Reading an antibody interface with an Imm33 domain protein

The binder covers a surface made of strands, a helical stretch, loops and the C-terminal end of the target sequence, where acidic side chains lie among hydrophobic ones. The target is a bacterial Immunity protein Imm33 domain-containing protein, and the binder is an antibody Fv.

Target sequence: MNKKFKLSADEIGPVATGFGSCFASDHITVEGRKVGFMYREAPDNELDSGWRFLSGLETQEYLDNPDHLSIYDVNTIANYDASIAKHLTASVGSAFAKAENGEFIEEAAPSDPDA

Starting design: VH: EVQLVESGGGLVQPGGSLRLSCAASGFTLRYFGMNWVRQAPGKGLEWVGEIEFTLINPTTHYAESVKGRFTISRDDSKNSLYLQMNSLKTEDTAVYYCARDPGFLRFRRGKKPRADPWGQGTTVTVSS VL: DIVMTQTPLSLSVTPGQPASISCKSSQSLLSDSGLTGLNWVLQKPGQSPQRLIYEVSNRYSGVPDRFSGSGSGTDFTLKISRVEAEDVGVYYCMQTKSLYTFGQGTKLEIK

In silico complex, binder last:
Amino acid sequence: MNKKFKLSADEIGPVATGFGSCFASDHITVEGRKVGFMYREAPDNELDSGWRFLSGLETQEYLDNPDHLSIYDVNTIANYDASIAKHLTASVGSAFAKAENGEFIEEAAPSDPDA
Amino acid sequence: EVQLVESGGGLVQPGGSLRLSCAASGFTLRYFGMNWVRQAPGKGLEWVGEIEFTLINPTTHYAESVKGRFTISRDDSKNSLYLQMNSLKTEDTAVYYCARDPGFLRFRRGKKPRADPWGQGTTVTVSS
Amino acid sequence: DIVMTQTPLSLSVTPGQPASISCKSSQSLLSDSGLTGLNWVLQKPGQSPQRLIYEVSNRYSGVPDRFSGSGSGTDFTLKISRVEAEDVGVYYCMQTKSLYTFGQGTKLEIK
Repeated sequence: MNKKFKLSADEIGPVATGFGSCFASDHITVEGRKVGFMYREAPDNELDSGWRFLSGLETQEYLDNPDHLSIYDVNTIANYDASIAKHLTASVGSAFAKAENGEFIEEAAPSDPDA
Repeated sequence: EVQLVESGGGLVQPGGSLRLSCAASGFTLRYFGMNWVRQAPGKGLEWVGEIEFTLINPTTHYAESVKGRFTISRDDSKNSLYLQMNSLKTEDTAVYYCARDPGFLRFRRGKKPRADPWGQGTTVTVSS
Repeated sequence: DIVMTQTPLSLSVTPGQPASISCKSSQSLLSDSGLTGLNWVLQKPGQSPQRLIYEVSNRYSGVPDRFSGSGSGTDFTLKISRVEAEDVGVYYCMQTKSLYTFGQGTKLEIK
């Protein structure tokens, strides 16, 4: 199926350029939700910033479907939610959850105890 | 060591209340869905309810037999899951287990997963 | 609610012989994600339940190769190719497509 993104290419401007690529869920880019959770894991390759962006409302079943996540330039996600920009220099292993007041609060990064 | 330990079971009269606890160690509970499952004496396993995984505003769901009487909650600062049981009936007599569902990072793994744990159980007896 | 029906409810098996347990659901367990939410759980005597199989046929780490799952839609099977004494207990199928539902359990005994 073709995805219909909320922002067209003409609507993407320079907000947070130069950070490389990331993963983000369709909740952000297709449904237009703001970023509710962001975390930085080890990059998959030299283009990958390690950043992963979620609305925070994704269920496990939703995330289990790989079609619901795609690779974007970090700047693209910053156009959907500019509030991520001030956190993008945080190191690998950082995580931030958006509180009720709309501010990101740093927390321990998720880890996979079963790896 | 990934581990779940239930506590808070005991003897209670019909109409009474109990609060069960499930303490998690070796993993961060908020990144997983969690379930309560019970087993009446001599009977099979019965699902009681879940707190569904979402990172923000997780929802709870309940078996029809307990809906309106039981409430699942979570305290992330204590890494613990709770089951508040109100208006208890004799048919609620059972061993209560907490069990972990897959974590949100599972979709990024290629390895065969380790089994999500169950606790050892805590016994609730509802009797006059 | 999705009803899960296991057959047989009891098995007595000579060590080294195969065992087969059937599980049928009242509705298809295929989800929109393309995954099938059918799982197998074992409760050994005096122990809490332990997971064996997820998504129909996938063994968890540490589960012996003699356990295999198969099936699709509404019909599923757990097979043990050669039963060992440590396999005794009650086997449950469990669906996770819509809330959770267990089958009635199949008690496996030796001899």

Residues are numbered sequentially along each chain, without an antibody numbering scheme. All structures and outcomes here are computed, and none is measured. Each step is compared with the current lead, the best design so far.

1. Heavy-chain Leu55, in CDR-H2, rests against target Phe37 and Gly56 and shares a backbone hydrogen bond with Gly56. How does Leu55Asp fare?

Prediction: It is strongly disfavored by the calculation and is dropped. The variant cannot be placed reliably on the target, so its contacts are unknown. Burying a carboxylate beside a phenyl ring, on an already acidic target, is probably costly.

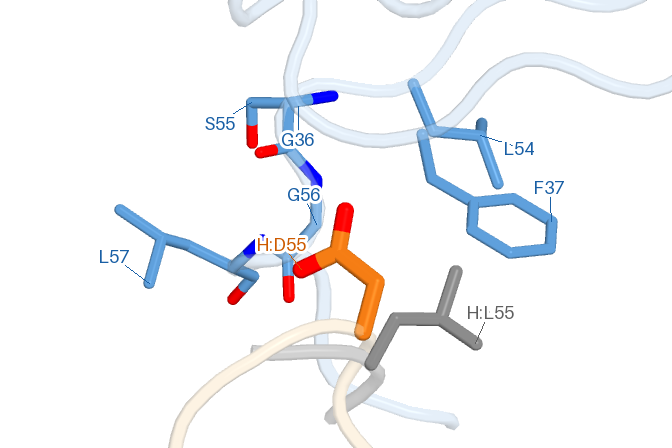
Heavy-chain Leu55Asp is overlaid on the earlier pose near target Phe37 and Gly56, with the old side chain gray, the new one orange and target residues blue. The close-ups each come from a single predicted structure, whose polar contacts are dashed; the text counts only contacts that most of the models share.

2. Heavy-chain Phe32, in CDR-H1, lies against target Pro113. What does Phe32Tyr do?

Prediction: The ranking hardly moves, and phenylalanine stays. Tyrosine only grazes target Ser111 and Pro113. Target Asp114 loses both its salt bridge to heavy-chain Arg100 and its like-charge encounter with heavy-chain Asp116, changes that may offset each other.

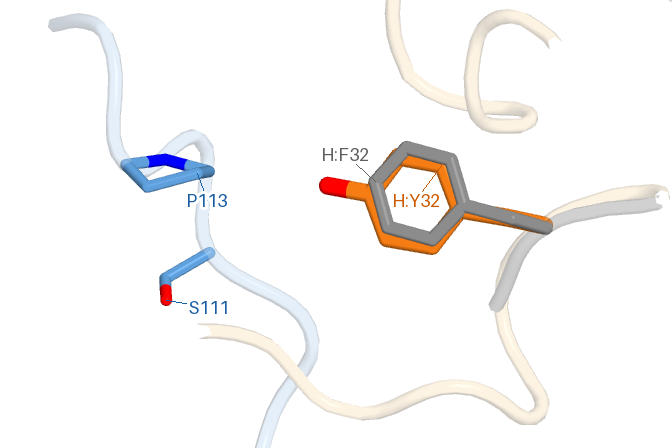
Heavy-chain Phe32Tyr is shown with target Ser111 and Pro113.

3. Light-chain Gly37, in CDR-L1, has no consistent contact with the target. Where does Gly37Arg rank?

Prediction: It ranks far higher and becomes the current lead. The arginine forms salt bridges with target Glu61 and Asp64, while light-chain Asp32 and Ser33 gain hydrogen bonds to Glu61. A long cationic side chain suits this acidic helix and probably settles the surrounding loop against it.

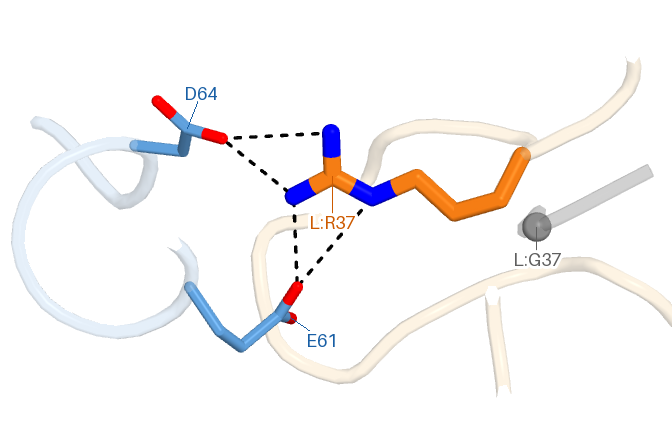
Light-chain Gly37Arg is shown with target Glu61 and Asp64.

4. Heavy-chain Phe104, in CDR-H3, nestles among target Tyr39, Leu54 and Pro110, its backbone hydrogen-bonded to Gln60. Light-chain Ser33, in CDR-L1, hydrogen-bonds to target Glu61 and touches Asp64 and Asn65. What follows from heavy-chain Phe104Lys/light-chain Ser33Gln?

Prediction: The pair comes out far behind and is dropped. Lysine merely brushes target Gln60. Glutamine lies against target Glu61 and hydrogen-bonds with Asn65 and His68. Light-chain Asp32 and Arg37 lose their bonds to Glu61, although heavy-chain Arg106 gains a salt bridge to target Glu41. The vacated hydrophobic patch and the disturbed light-chain network could both contribute.

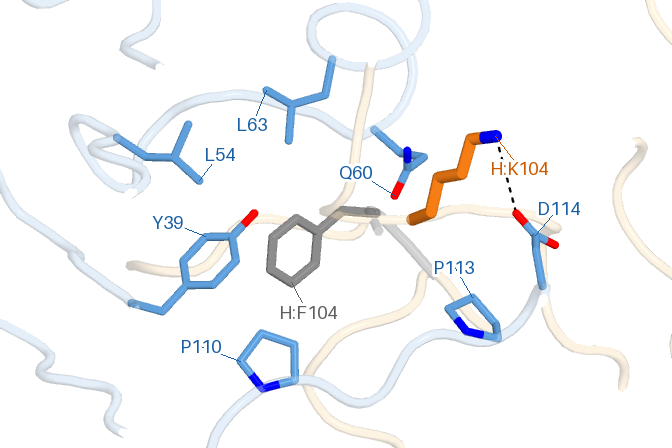
Heavy-chain Phe104Lys is shown with target Tyr39, Leu54, Gln60 and Pro110.

5. Heavy-chain Tyr31, in CDR-H1, contacts target Phe37, Ala109 and Pro110 and hydrogen-bonds to Glu107 and the Ala108 backbone. Heavy-chain Lys111, in CDR-H3, grazes target Asp114. How does Tyr31Leu/Lys111Arg compare?

Prediction: It is predicted to diminish binding greatly, so the lead stands. Leucine still touches target Phe37 and Pro110 but loses Ala109 and the hydrogen bonds, and arginine finds no lasting partner. Losing tyrosine is the likelier cause, though neither mutation is tested alone.

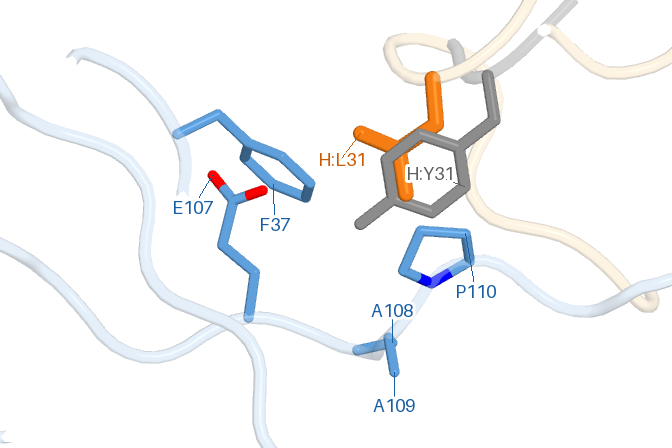
Heavy-chain Tyr31Leu is shown with target Phe37 and Glu107 through Pro110.

6. Heavy-chain Leu55 sits against target Phe37 and Gly56, and heavy-chain Arg100, in CDR-H3, just reaches target Pro113. What is the effect of Leu55Tyr/Arg100Met?

Prediction: It ranks far lower and is discarded. Tyrosine keeps the leucine's contacts and methionine leans on target Pro113, but heavy-chain Phe53 loses target Gln60. These contacts do not explain so large a drop. Extra bulk or the lost positive charge may matter.

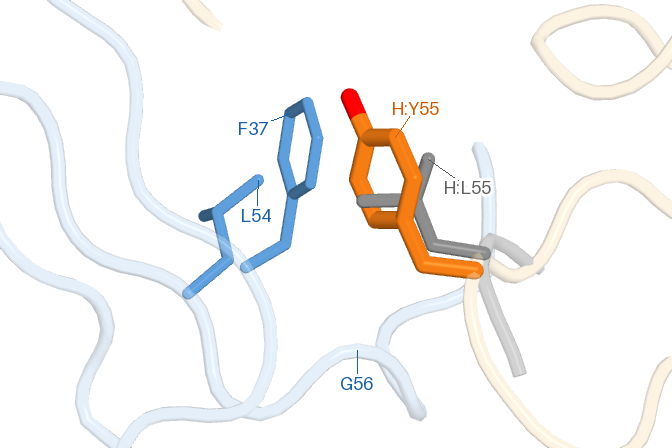
Heavy-chain Leu55Tyr is shown with target Phe37, Leu54 and Gly56.

7. Heavy-chain Asn57, in CDR-H2, lightly touches target Leu57, and heavy-chain Gly103, in CDR-H3, skims target Gln60. How does Asn57Lys/Gly103Phe fare?

Prediction: The calculation disfavors it, and the lead is unchanged. Lysine makes no stable contact, phenylalanine still only skims Gln60, and heavy-chain Arg106 gains a salt bridge to target Asp64. The contacts offer no clear cause, though the loop may need glycine's flexibility.

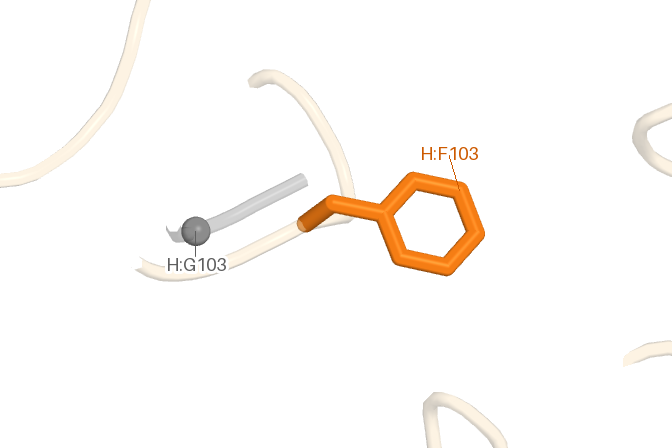
Heavy-chain Gly103Phe is shown with the old binder overlaid on the new pose and no target residue near enough to draw.

8. Heavy-chain Ile56, in CDR-H2, contacts target Gly56 and Leu57 and shares a backbone hydrogen bond with Gly56. What does Ile56His do?

Prediction: It comes out behind and is not kept. Histidine retains the Gly56 interactions, touches target Gly36 and hydrogen-bonds to its backbone, but gives up Leu57. The new polar bond apparently does not repay the lost hydrophobic contact.

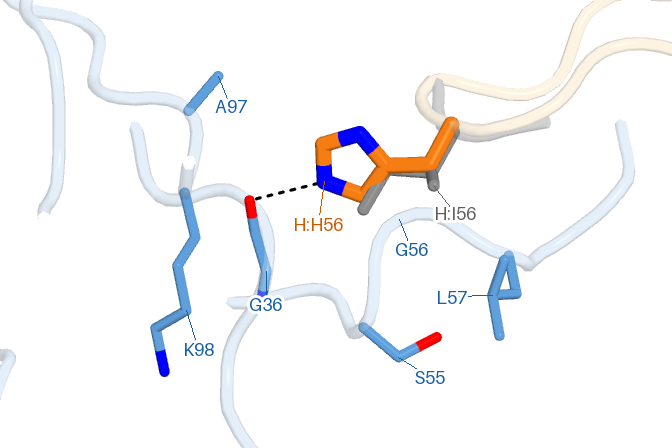
Heavy-chain Ile56His is shown with target Gly36, Gly56 and Leu57.

9. With heavy-chain Ile56 still against target Gly56 and Leu57, where does Ile56Thr rank?

Prediction: It ranks lower, so isoleucine stays. Threonine keeps the backbone bond and adds a side-chain hydrogen bond to the target Gly56 backbone, but the packing is gone. Both polar replacements lose target Leu57, which suggests that nonpolar contact matters here.

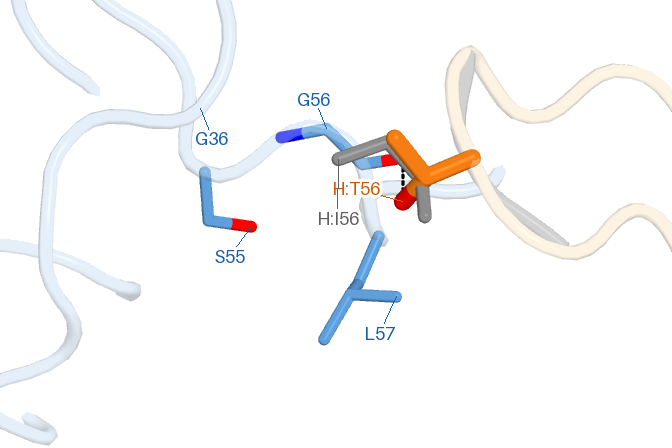
Heavy-chain Ile56Thr is shown with target Gly36, Ser55, Gly56 and Leu57.

10. Heavy-chain Thr54, in CDR-H2, lies against target Leu57 and Thr59. How does Thr54Val compare?

Prediction: It is favored by the calculation and becomes the current lead. Valine touches the same residues, so the contacts alone do not explain the gain. Replacing a hydroxyl with a methyl preserves the branched shape and plausibly makes burial beside Leu57 easier.

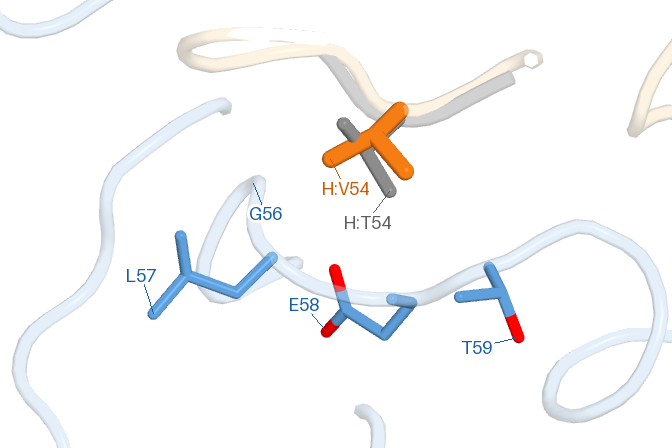
Heavy-chain Thr54Val is shown with target Leu57 and Thr59.

11. Light-chain Ser33 hydrogen-bonds to target Glu61 through its backbone and side chain, and touches Asp64. What follows from Ser33Arg?

Prediction: It is predicted to diminish binding and is dropped. Arginine rests against target Asn65 instead, and light-chain Ser31 and Asp32 also lose their hydrogen bonds to Glu61. Glutamine in step 4 likewise lacks serine's bonds, so a small hydroxyl side chain seems to fit better than a long one, even a cation.

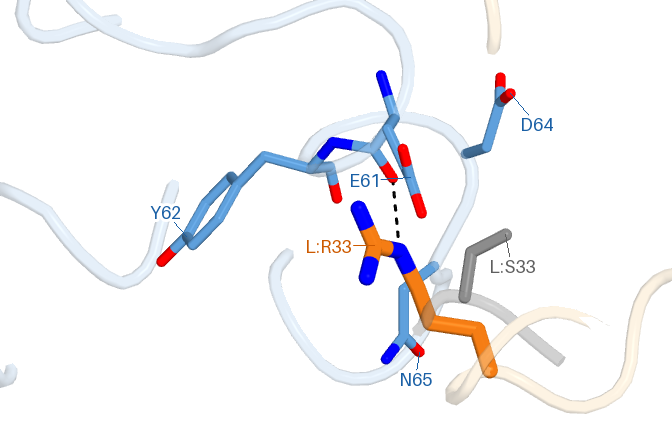
Light-chain Ser33Arg is shown with target Glu61, Asp64 and Asn65.

12. Heavy-chain Arg114, in CDR-H3, touches target Asp114 and makes a backbone hydrogen bond to it. What does Arg114Lys do?

Prediction: It ranks about level with the lead, which is retained. Lysine keeps the contact without the hydrogen bond, suggesting that either long, basic side chain serves.

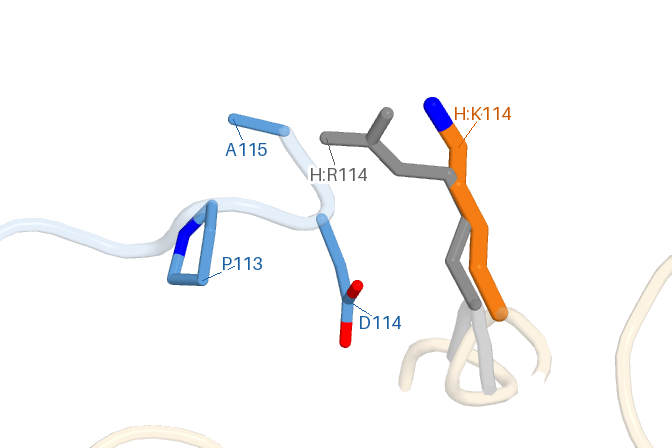
Heavy-chain Arg114Lys is shown with target Pro113, Asp114 and Ala115.

13. Heavy-chain Phe32 meets target Pro113, and heavy-chain Phe107, in CDR-H3, meets target Leu63 and Leu69. How does Phe32Tyr/Phe107Leu fare?

Prediction: The result is essentially a tie, and neither mutation is adopted. Tyrosine again grazes target Ser111 and Pro113, leucine has no persistent contact, and heavy-chain Arg108 now reaches target Phe23. The lost packing may be minor, or the new contact may compensate.

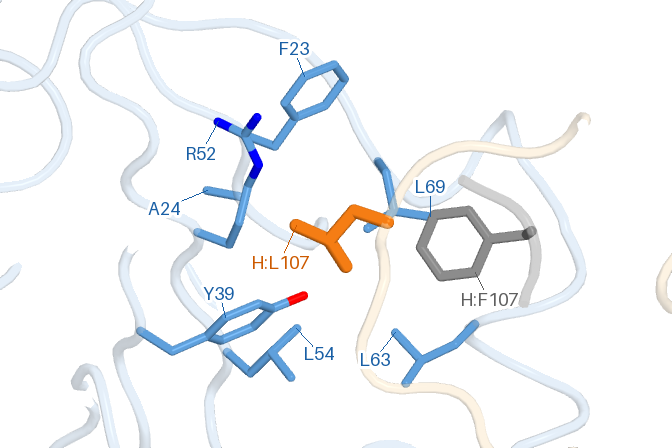
Heavy-chain Phe107Leu is shown with target Phe23, Leu63 and Leu69, the old binder overlaid on the new pose.

14. Light-chain Ser31, in CDR-L1, hydrogen-bonds to target Glu61. Where does Ser31Tyr rank?

Prediction: It ranks lower and is set aside. Tyrosine touches Glu61 without bonding to it. Light-chain Asp32 and Ser33 lose their backbone bonds to Glu61, and Ser33 loses target Asp64, although heavy-chain Ile56 gains target Gly36. The ring probably nudges the loop out of position.

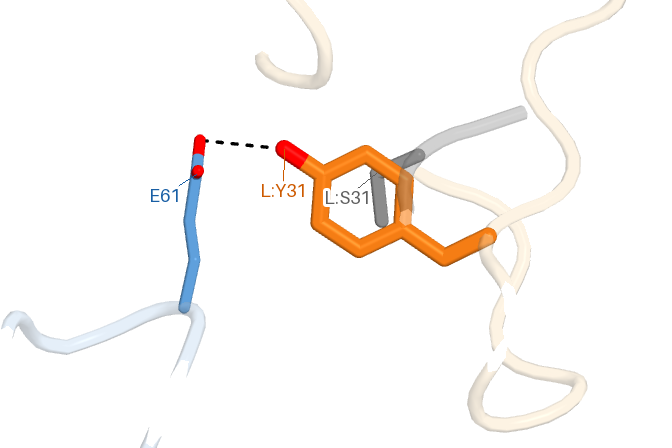
Light-chain Ser31Tyr is shown with target Glu61.

15. Heavy-chain Gly110 and Asp116, both in CDR-H3, make no regular target contact in the current lead. What is the effect of Gly110Arg/Asp116Pro?

Prediction: The pair is predicted to boost binding and becomes the current lead. Arginine finds no fixed partner and proline only brushes target Asp114, while heavy-chain Phe27 and Leu105 gain contact with target Pro113 and Asp112, respectively. A more positive or stiffer loop may suit the acidic tail, but neither mutation can be credited alone.

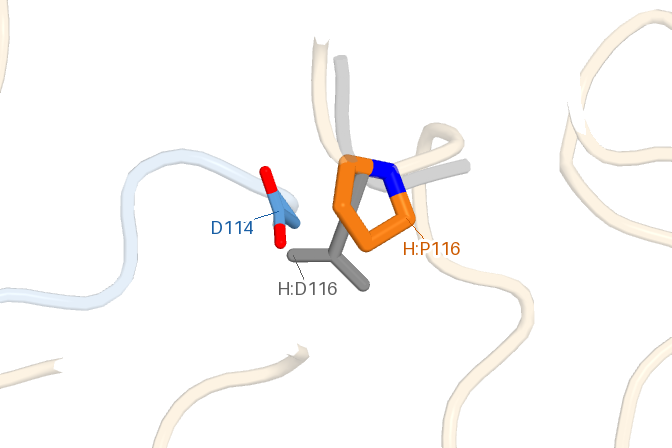
Heavy-chain Asp116Pro is shown with target Asp114.

16. Heavy-chain Phe107 now rests against target Leu69. How does Phe107Leu compare on its own?

Prediction: The calculation sees little difference, and phenylalanine stays. Leucine scarcely reaches Leu69. Together with step 13, this suggests that the ring contributes little.

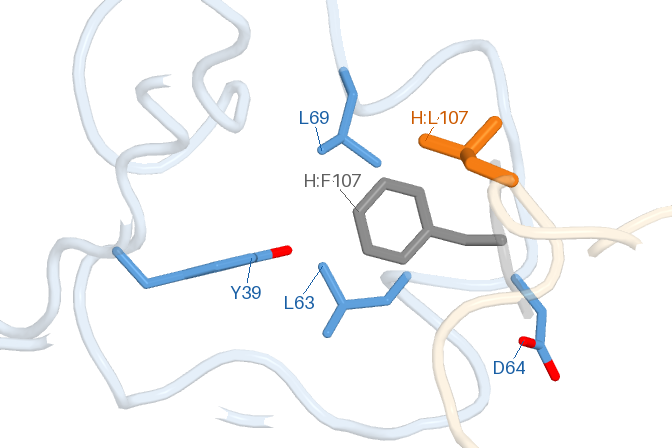
Heavy-chain Phe107Leu is shown with target Tyr39, Leu63, Asp64 and Leu69.

The best design is the lead from step 15, carrying light-chain Gly37Arg and heavy-chain Thr54Val/Gly110Arg/Asp116Pro. It ranks far above the start, and its interface is predicted with confidence.

Final design: VH: EVQLVESGGGLVQPGGSLRLSCAASGFTLRYFGMNWVRQAPGKGLEWVGEIEFVLINPTTHYAESVKGRFTISRDDSKNSLYLQMNSLKTEDTAVYYCARDPGFLRFRRRKKPRAPPWGQGTTVTVSS VL: DIVMTQTPLSLSVTPGQPASISCKSSQSLLSDSGLTRLNWVLQKPGQSPQRLIYEVSNRYSGVPDRFSGSGSGTDFTLKISRVEAEDVGVYYCMQTKSLYTFGQGTKLEIK

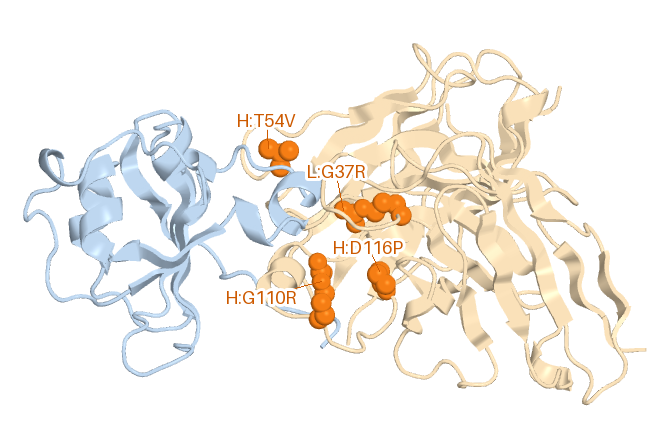
The final complex is shown with the target pale blue, the binder pale orange and side chains that differ from the start as orange spheres.

Against this target, the predictions favor hydrophobic packing from the heavy chain combined with well-placed positive charge. The clearest gain comes from light-chain Arg37 facing target Glu61 and Asp64, with small light-chain serines at 31 and 33 hydrogen-bonding to Glu61. Along target Phe37, Gly56 and Leu57, the preferred side chains are aliphatic: heavy-chain Val54, Leu55 and Ile56. The aromatic heavy-chain Tyr31 and Phe104 appear to anchor the region around target Pro110, and heavy-chain Arg110 with Pro116 is favored, though this evidence all comes from paired mutations.

Heavy-chain positions 32, 107 and 114 tolerate the conservative changes tried. The predictions argue against an acid at heavy-chain 55, polar residues at heavy-chain 56 and bulky ones at light-chain 31 or 33. Even on this acidic surface, added positive charge is disfavored where it displaces existing packing or hydrogen bonds.